Interviewer: The target is a DUF192 domain-containing protein from Solitalea, possibly just one domain of it: MIKNTAFYLLLATAVGITSCGGGSEAKKENIKSNEEITEIPEPKFLREGELSFIAKDGKELKKIDIEIADDQQQQEQGLMYRKSMADSQGMLFIFPDSDQRNFWMHNTFISLDIIYANEKNEIVKICKNAEPLNENQNLSSDKNAKYVIEVNGGFSDKYGLAEGDKISFKR

The starting design is a 69-residue minibinder: MEEEKRKLLEEAKKLIEKYGDLEIDFPFFSEKYGNAFIVLKGEGDNYFAIYFDEEGELAVAPFRMPRRR

The two are predicted to dock like this:
């Protein structure tokens, strides 16, 4: 395994650390200190609708505000880089088709429950407490899903969600 | 956003070609949230971001991933 020491030395120089040979390839790059970069703009929650989780008997279990990921770019981004999310908030993924889905926790800093629902708005799978930053988890729907809802880890247990419950949303 | 996306990807390509031990971890482009940046992964737990600073210039800086080990 070969490390590129010159690149790391360039960035160390930018944070006020003098290094030998420093930054020979740094021309034209605007190198910032660590403190300037620790605040990469976090995507802010943007309410785009609401969603209710409904028990089999028709009782509303919980209602949340949602962001909607309905194109490939937004679906690939998901809740990456979010530092927190309220229990009253979530993200609804809307796919054009009903198919098996595989989700992952790449660059996802908060624990999530990942809830899969089919084209009849029925929950078919809940992946509980997906571990932040762990890409080696099995987070597959196993069944066809048209909708995926991401909420805080522990949400499903807290509000009593189960397979066979329904979702109802409006945009 | 297409111009910003193009500039960010070009800079990432230059850095990867020049330094060799870097890869694109995730490009984040969003009209909806007003964000455009690329995260690069280096050796170990070393991450970097390419983004536009407040003056509109491309910048590269270290990025710290929370909650690592």
């Amino acid at each position: 395994m070969i490390k590129n020491t010159a690149f790391y030395l360039l960035l160390a120089t930018a944070v006020g650390i003098t290094s030998c040979g420093g930054g020979s390839e740094a021309k034209k790059e605007n190198i910032k200190s660590n403190e300037e970069i620790t605040e990469i703009p976090e995507p802010k929650f943007l309410r785009e609708g609401e969603l209710s989780f409904i028990a089999k008997d028709g009782k509303e279990l919980k209602k949340i505000d949602i962001e909607i990921a309905d194109d490939q770019q937004q679906q690939e981004q998901g809740l990456m880089y979010r530092k927190s999310m309220a229990d009253s908030q979530g993200m609804l993924f809307i796919f054009p088709d009903s198919d098996q889905r595989n989700f992952w926790m790449h660059n996802t800093f908060i624990s999530l429950d990942i809830i899969y629902a089919n084209e009849k708005n029925e929950i078919v799978k809940i992946c509980k407490n997906a571990e932040p930053l762990n890409e080696n988890q099995n987070l597959s729907s196993d069944k066809n899903a048209k909708y995926v809802i991401e909420v805080n880890g522990g949400f499903s247990d807290k509000y009593g969600l189960a397979e066979g419950d329904k979702i109802s949303f409006k945009r | 956003m297409e111009e910003e996306k193009r500039k960010l990807l070009e800079e990432a390509k230059k850095l990867i070609e020049k330094y060799g031990d870097l890869e694109i971890d995730f490009p984040f482009f969003s009209e909806k949230y007003g964000n455009a940046f690329i995260v690069l992964k280096g050796e170990g737990d070393n991450y970097f971001a390419i983004y536009f600073d407040e003056e509109g210039e491309l910048a590269v800086a270290p990025f710290r991933m929370p909650r690592r080990r």

What is the site like?

Designer: It is mostly loops, with some helix and strand. The target offers nonpolar side chains such as Phe7, Ile40, Pro41, Pro43 and Leu133, the ring of Tyr81, polar groups such as Gln77 and Asn107, and acids including Glu48, Glu131 and Glu135. Every structure and binding effect here is computed, not measured in a laboratory. The starting design has no reliable placement on the target.

Interviewer: Each step makes one or more swaps in the working design, the best binder so far. Could P66K give it a tighter hold?

Designer: Yes, a tighter hold is predicted. With lysine in this loop, the binder settles into a credible pose. Lys66 only grazes the target's Leu133, so its own contact hardly explains the gain. This becomes the working design.

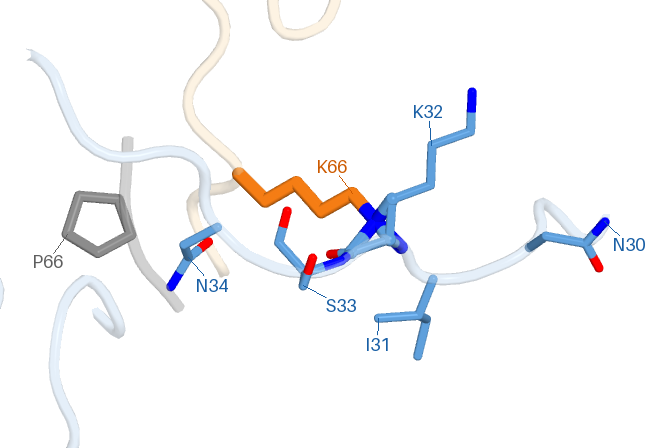
P66K near target residues Asn30 to Asn34, with the old side chain gray, the new one orange and the target's residues blue. Dashes in these pictures mark polar contacts in a single prediction; the text goes by what most predictions agree on, which may be fewer bonds.

Interviewer: Do D25N and K66Q together make the binder stickier?

Designer: No, far less sticky in the prediction. Asp25, in the binder's first strand, hydrogen-bonds to the target's His106 and Asn107. With its charge and that of Lys66 both removed, the pose becomes uncertain. Either swap could be responsible, and neither stays.

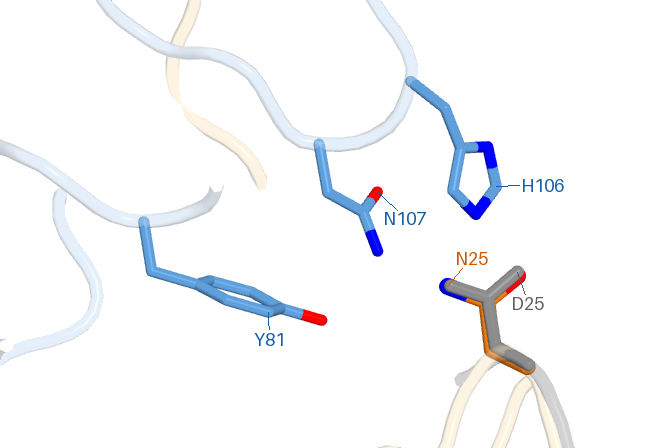
D25N beside the target's Tyr81, His106 and Asn107.

Interviewer: Does F37V compromise binding?

Designer: Yes, severely, as modelled. Phe37, in the binder's second strand, rests against the target's Ile40 and Tyr81. Valine is also nonpolar but probably too short to span them, and no dependable pose remains.

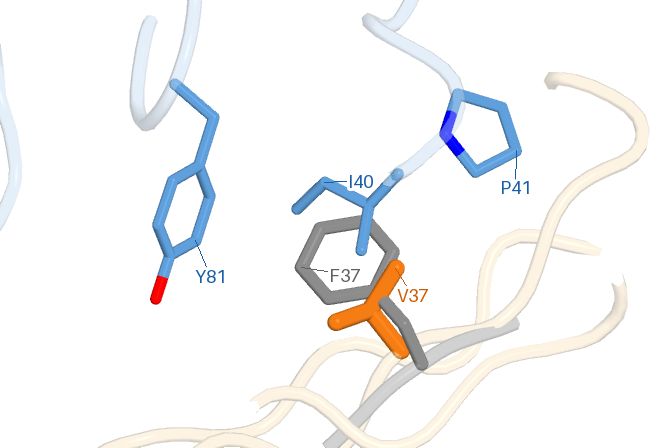
F37V with the target's Ile40, Pro41 and Tyr81.

Interviewer: Do K32R and R68E render the binder less effective?

Designer: Yes, less effective by prediction. Both are loop positions. The binder's Lys32 lies against the target's Leu46, forms a salt bridge with Glu48, and hydrogen-bonds to Gln74 and the Ile68 backbone. The binder's Arg68 pairs with the target's Glu131. The variant has no clear placement. Putting an acid opposite an acid is a plausible cause, but the bulkier arginine at 32 could also interfere.

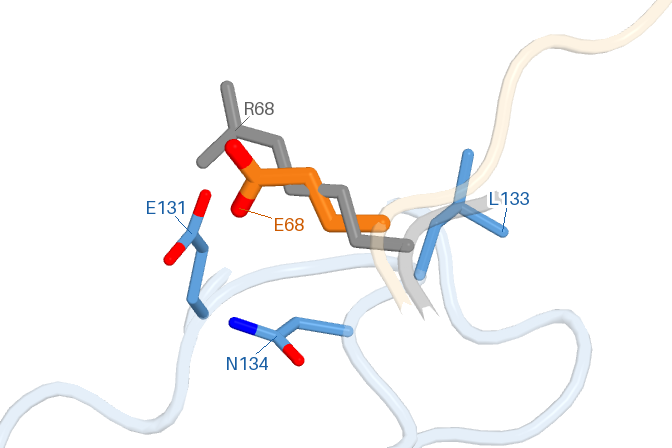
R68E near the target's Glu131, Leu133 and Asn134.

Interviewer: What do S30D and R68F do to binding?

Designer: They are predicted to weaken it greatly, leaving the pose unresolved. Ser30, in the binder's first strand, only brushes the target's Gln77, and aspartate adds a charge there. Phenylalanine at 68 cannot keep the salt bridge to the target's Glu131. The two effects can't be separated.

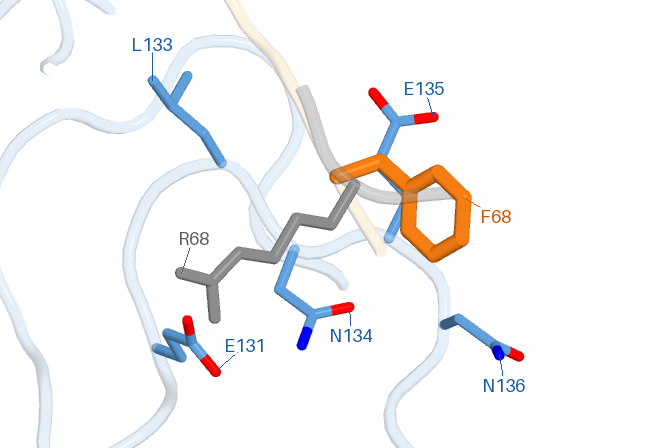
R68F with the target's Glu131 and Leu133 to Asn136.

Interviewer: Is R67H a gain-of-affinity swap?

Designer: No, computed affinity is about unchanged. The binder's loop residue Arg67 hydrogen-bonds to the target's Asn107 and forms a salt bridge with Glu135. Histidine hydrogen-bonds to both and leans on the target's Leu133, which may compensate as the pose shifts. The working design keeps arginine.

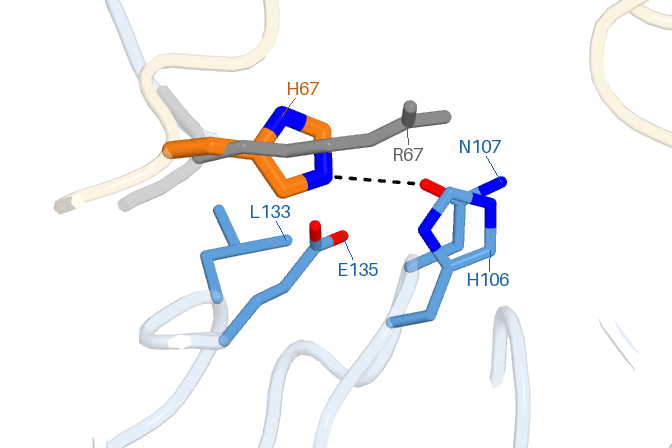
R67H among the target's His106, Asn107, Leu133 and Glu135.

Interviewer: Could F63I tighten the hold?

Designer: No, the predicted hold is looser. Phe63, in the binder's fourth strand, sits against the target's Ile37. Smaller, branched isoleucine may cover that surface less well, and the binder loses its defined placement.

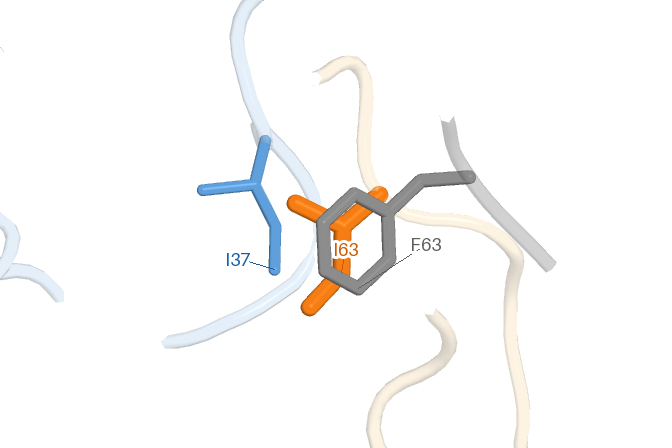
F63I beside the target's Ile37.

Interviewer: Does K66F make the binder stickier?

Designer: No, it is modelled as less sticky, without a trustworthy pose. Lysine's faint touch on the target's Leu133 doesn't explain that, but merely replacing the original proline seems insufficient. Lys66 stays.

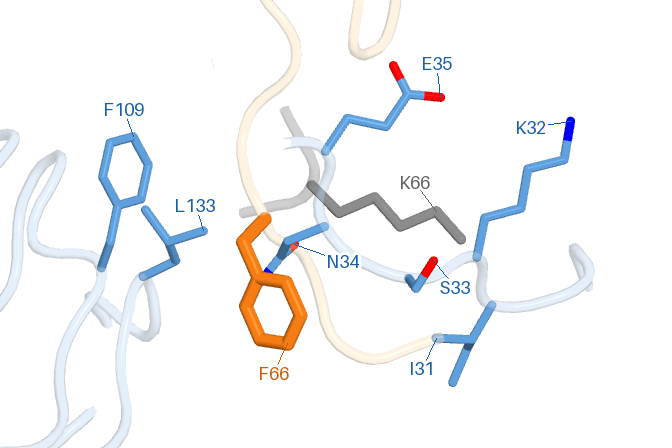
K66F near the target's Ile31 to Glu35, Phe109 and Leu133.

Interviewer: Does N35L compromise binding?

Designer: No, it's a large predicted improvement. Asn35, in the binder's second strand, hydrogen-bonds to the backbone of the target's Pro41. Leucine gives that up and nestles against the target's Pro41 and Pro43 as the pose shifts. Proline rings are largely nonpolar, so a compact hydrocarbon probably suits them better than an amide. Leu35 joins the working design.

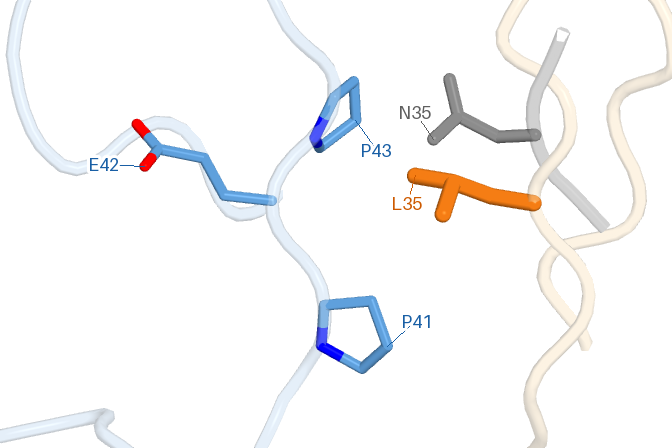
N35L against the target's Pro41, Glu42 and Pro43.

Interviewer: Does K13A render the binder less effective?

Designer: No, it is predicted to be about equally effective. Lys13, in the binder's first helix, touches the target's Ala14, while alanine makes no lasting contact. The binder's Arg69 also loses its salt bridge to the target's Glu135. Neither contact looks essential, and the swap is not kept.

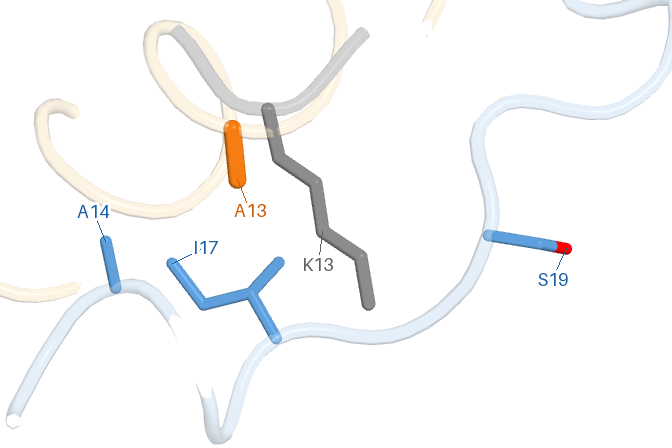
K13A near the target's Ala14, Ile17 and Ser19.

Interviewer: What does F37Y do to binding?

Designer: It weakens predicted binding. Like the binder's Phe37, tyrosine lies against the target's Ile40, Pro41 and Tyr81, and it adds a hydrogen bond to the Pro41 backbone. The contacts alone don't explain the loss. The pose shifts, so accommodating the hydroxyl may cost more than its bond returns.

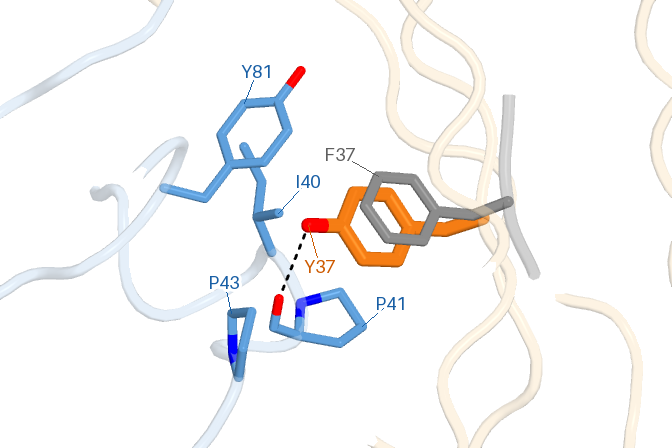
F37Y among the target's Ile40, Pro41, Pro43 and Tyr81.

Interviewer: Is I24L a gain-of-affinity swap?

Designer: No, modelled affinity stays about level. Ile24, in the binder's first strand, meets the target's Leu11. Leucine loses that contact in a shifted pose, which suggests it contributes little. The working design is unchanged.

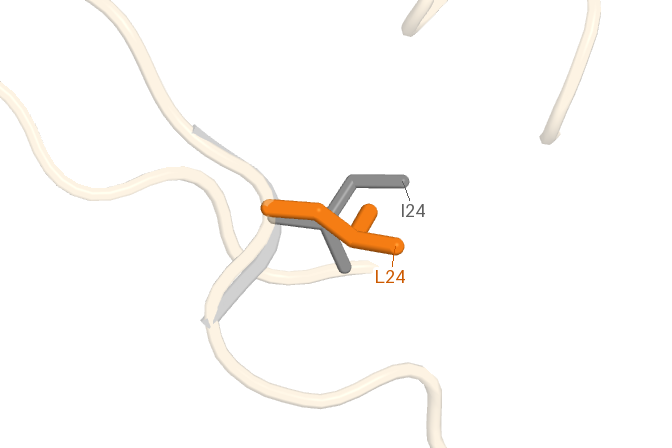
I24L, with no target residue close enough to be drawn.

Interviewer: Could E11Q with K66Q give a tighter hold?

Designer: No, a looser one is expected. Binder position 11, in the first helix, goes from skimming the target's Ser24 to skimming Glu29, and the binder's Gln66 grazes the target's Phe109 and Leu133. In the shifted pose, the binder's Arg67 lets go of the target's Asn107 and Glu135. That may be the cost, though neither swap is isolated.

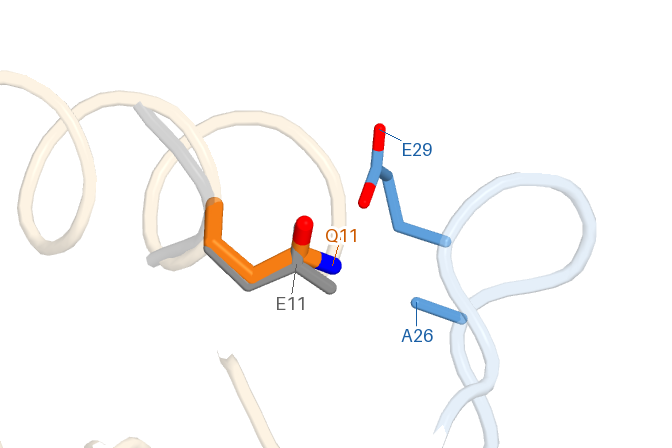
E11Q near the target's Ala26 and Glu29.

Interviewer: Does F28G make the binder stickier?

Designer: No, far less sticky, as computed. Phe28, in the binder's first strand, contacts the target's Pro43, Gln77 and Tyr81, and glycine has no side chain to fill that space. The binder's Phe29 and Tyr33 also lose hydrogen bonds to the target's Gln77 and Arg82, respectively. The ring appears to anchor its whole neighborhood.

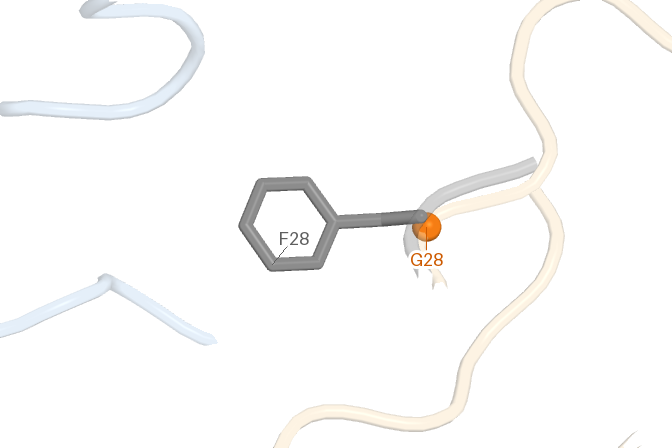
F28G, with no target residue near enough to appear.

Interviewer: Do F26Y and F28P compromise binding?

Designer: Yes, heavily, with no convincing pose predicted. Phe26, in the same binder strand, lies against the target's Phe7, Gln77 and Met80, and tyrosine adds a polar hydroxyl there. Proline at 28 removes the aromatic ring and a backbone hydrogen-bond donor. Losing that ring could suffice, so tyrosine at 26 can't be judged.

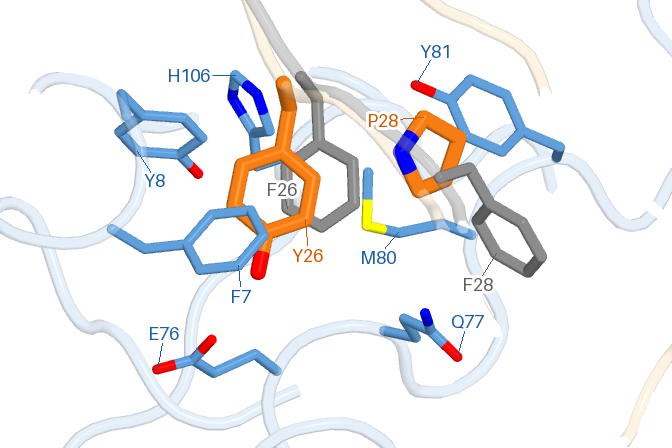
F26Y and F28P near the target's Phe7, Gln77, Met80 and Tyr81.

Interviewer: Does L35F render the binder less effective?

Designer: Yes, much less effective in the prediction. Phenylalanine keeps leucine's contacts with the target's Pro41 and Pro43 and adds Glu42, but the pose moves and the binder's Arg69 parts from the target's Glu135. The position seems to need a nonpolar group of moderate size, so Leu35 stays.

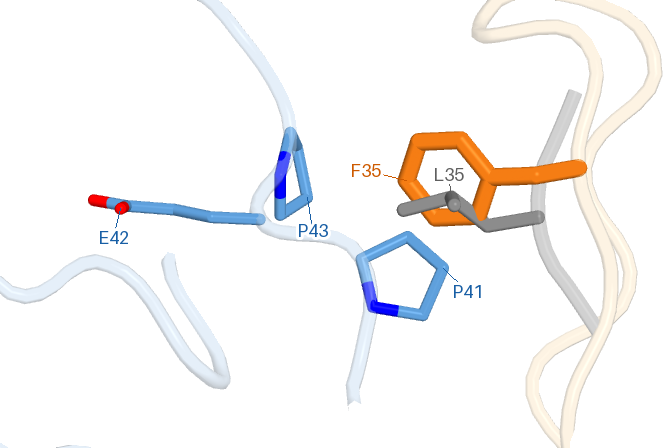
L35F against the target's Pro41, Glu42 and Pro43.

Interviewer: What does S30N do to binding?

Designer: Nothing notable; predicted binding holds steady. Where the binder's serine only brushes the target's Gln77, asparagine hydrogen-bonds to both Gln74 and Gln77 in a shifted pose. Such bonds may simply replace bonds to water. Serine stays.

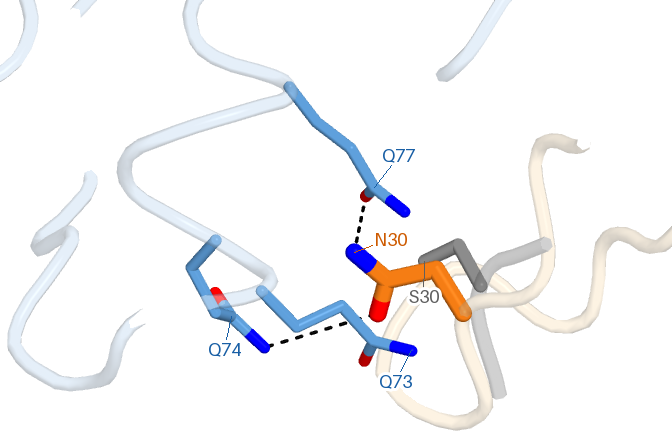
S30N beside the target's Gln73, Gln74 and Gln77.

Interviewer: Is E55D with K66R a gain-of-affinity pair?

Designer: No, it reduces computed affinity. The binder's loop residue Glu55 has no persistent contact, while aspartate forms a salt bridge with the target's Lys28. The binder's Arg66 skims the target's Phe109 and Leu133. The pose shifts, and the binder's Arg67 again loses the target's Asn107 and Glu135. Both pairs with that loss replace Lys66, which is suggestive but not proof.

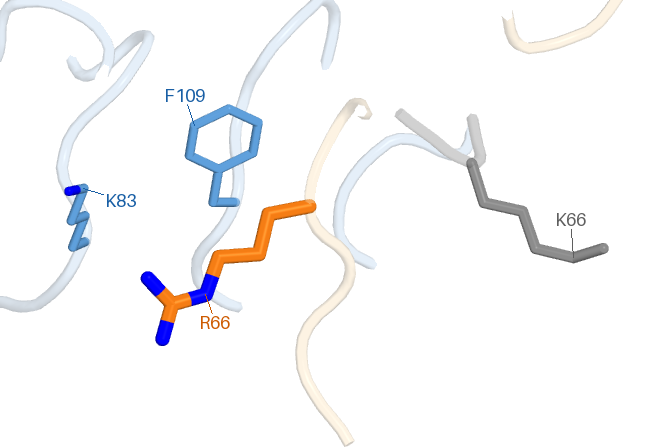
K66R near the target's Lys83 and Phe109.

Interviewer: Could A49H with L58F give a tighter hold?

Designer: Yes, a tighter hold is predicted. Ala49, in the binder's third strand, makes no stable contact, whereas histidine reaches the target's Ile40 and Pro41. Position 58, in the fourth strand, trades a light touch on the target's Lys27 for one on Asn30. As the pose shifts, the binder's Val60 gains a backbone hydrogen bond with the target's Asn30, while its Tyr51 leaves the target's Pro41. The credit belongs to the pair, and both carry forward.

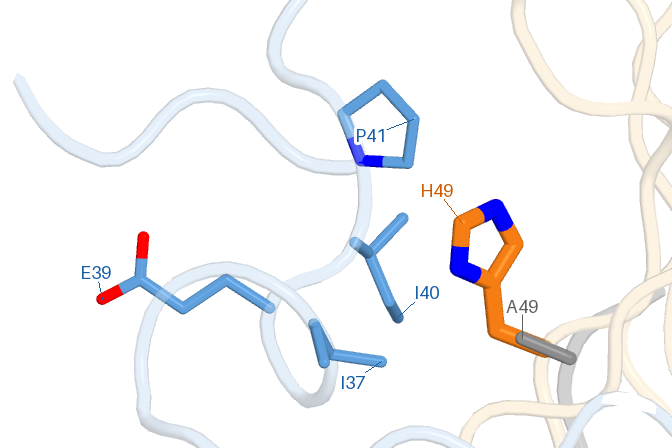
A49H near the target's Ile37, Glu39, Ile40 and Pro41.

Interviewer: Which design is best overall?

Designer: That one, carrying P66K, N35L, A49H and L58F. It is predicted to bind far better than the start, with a confidently modelled interface.

Its sequence is: MEEEKRKLLEEAKKLIEKYGDLEIDFPFFSEKYGLAFIVLKGEGDNYFHIYFDEEGEFAVAPFRMKRRR

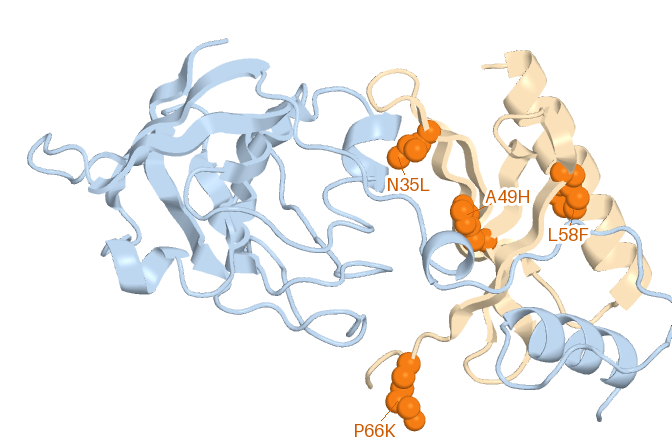
The final complex, with the target pale blue, the binder pale orange and side chains that differ from the start as orange spheres.

Interviewer: So what does this target want from a binder?

Designer: The predictions favor well-fitted nonpolar cover over the target's Ile40, Pro41, Pro43 and Tyr81. On the binder, that means phenylalanine at 28 and 37 and leucine at 35, with Phe63 and His49 alongside, the latter supported only together with Phe58. The binder's Phe26 covers the target's Met80, and its Phe48 meets the target's Phe7, Tyr8 and Leu11.

Around that, the modelled interface pairs the binder's Lys32 with the target's Glu48, Arg68 with Glu131, Arg67 with Glu135, and Asp25 with His106 and Asn107. Histidine serves about as well at 67, but swaps at 25, 32 and 68 appear only in pairs, so their individual importance is uncertain. Lysine is favored at 66 despite its slight contact.

The predictions argue against shrinking the phenylalanines at 28, 37 and 63, enlarging Leu35 to a ring, adding a hydroxyl at 37, or loosening the binder's loop from 66 to 68. An extra hydrogen bond or salt bridge is no guarantee here, and a close nonpolar fit appears to count for more.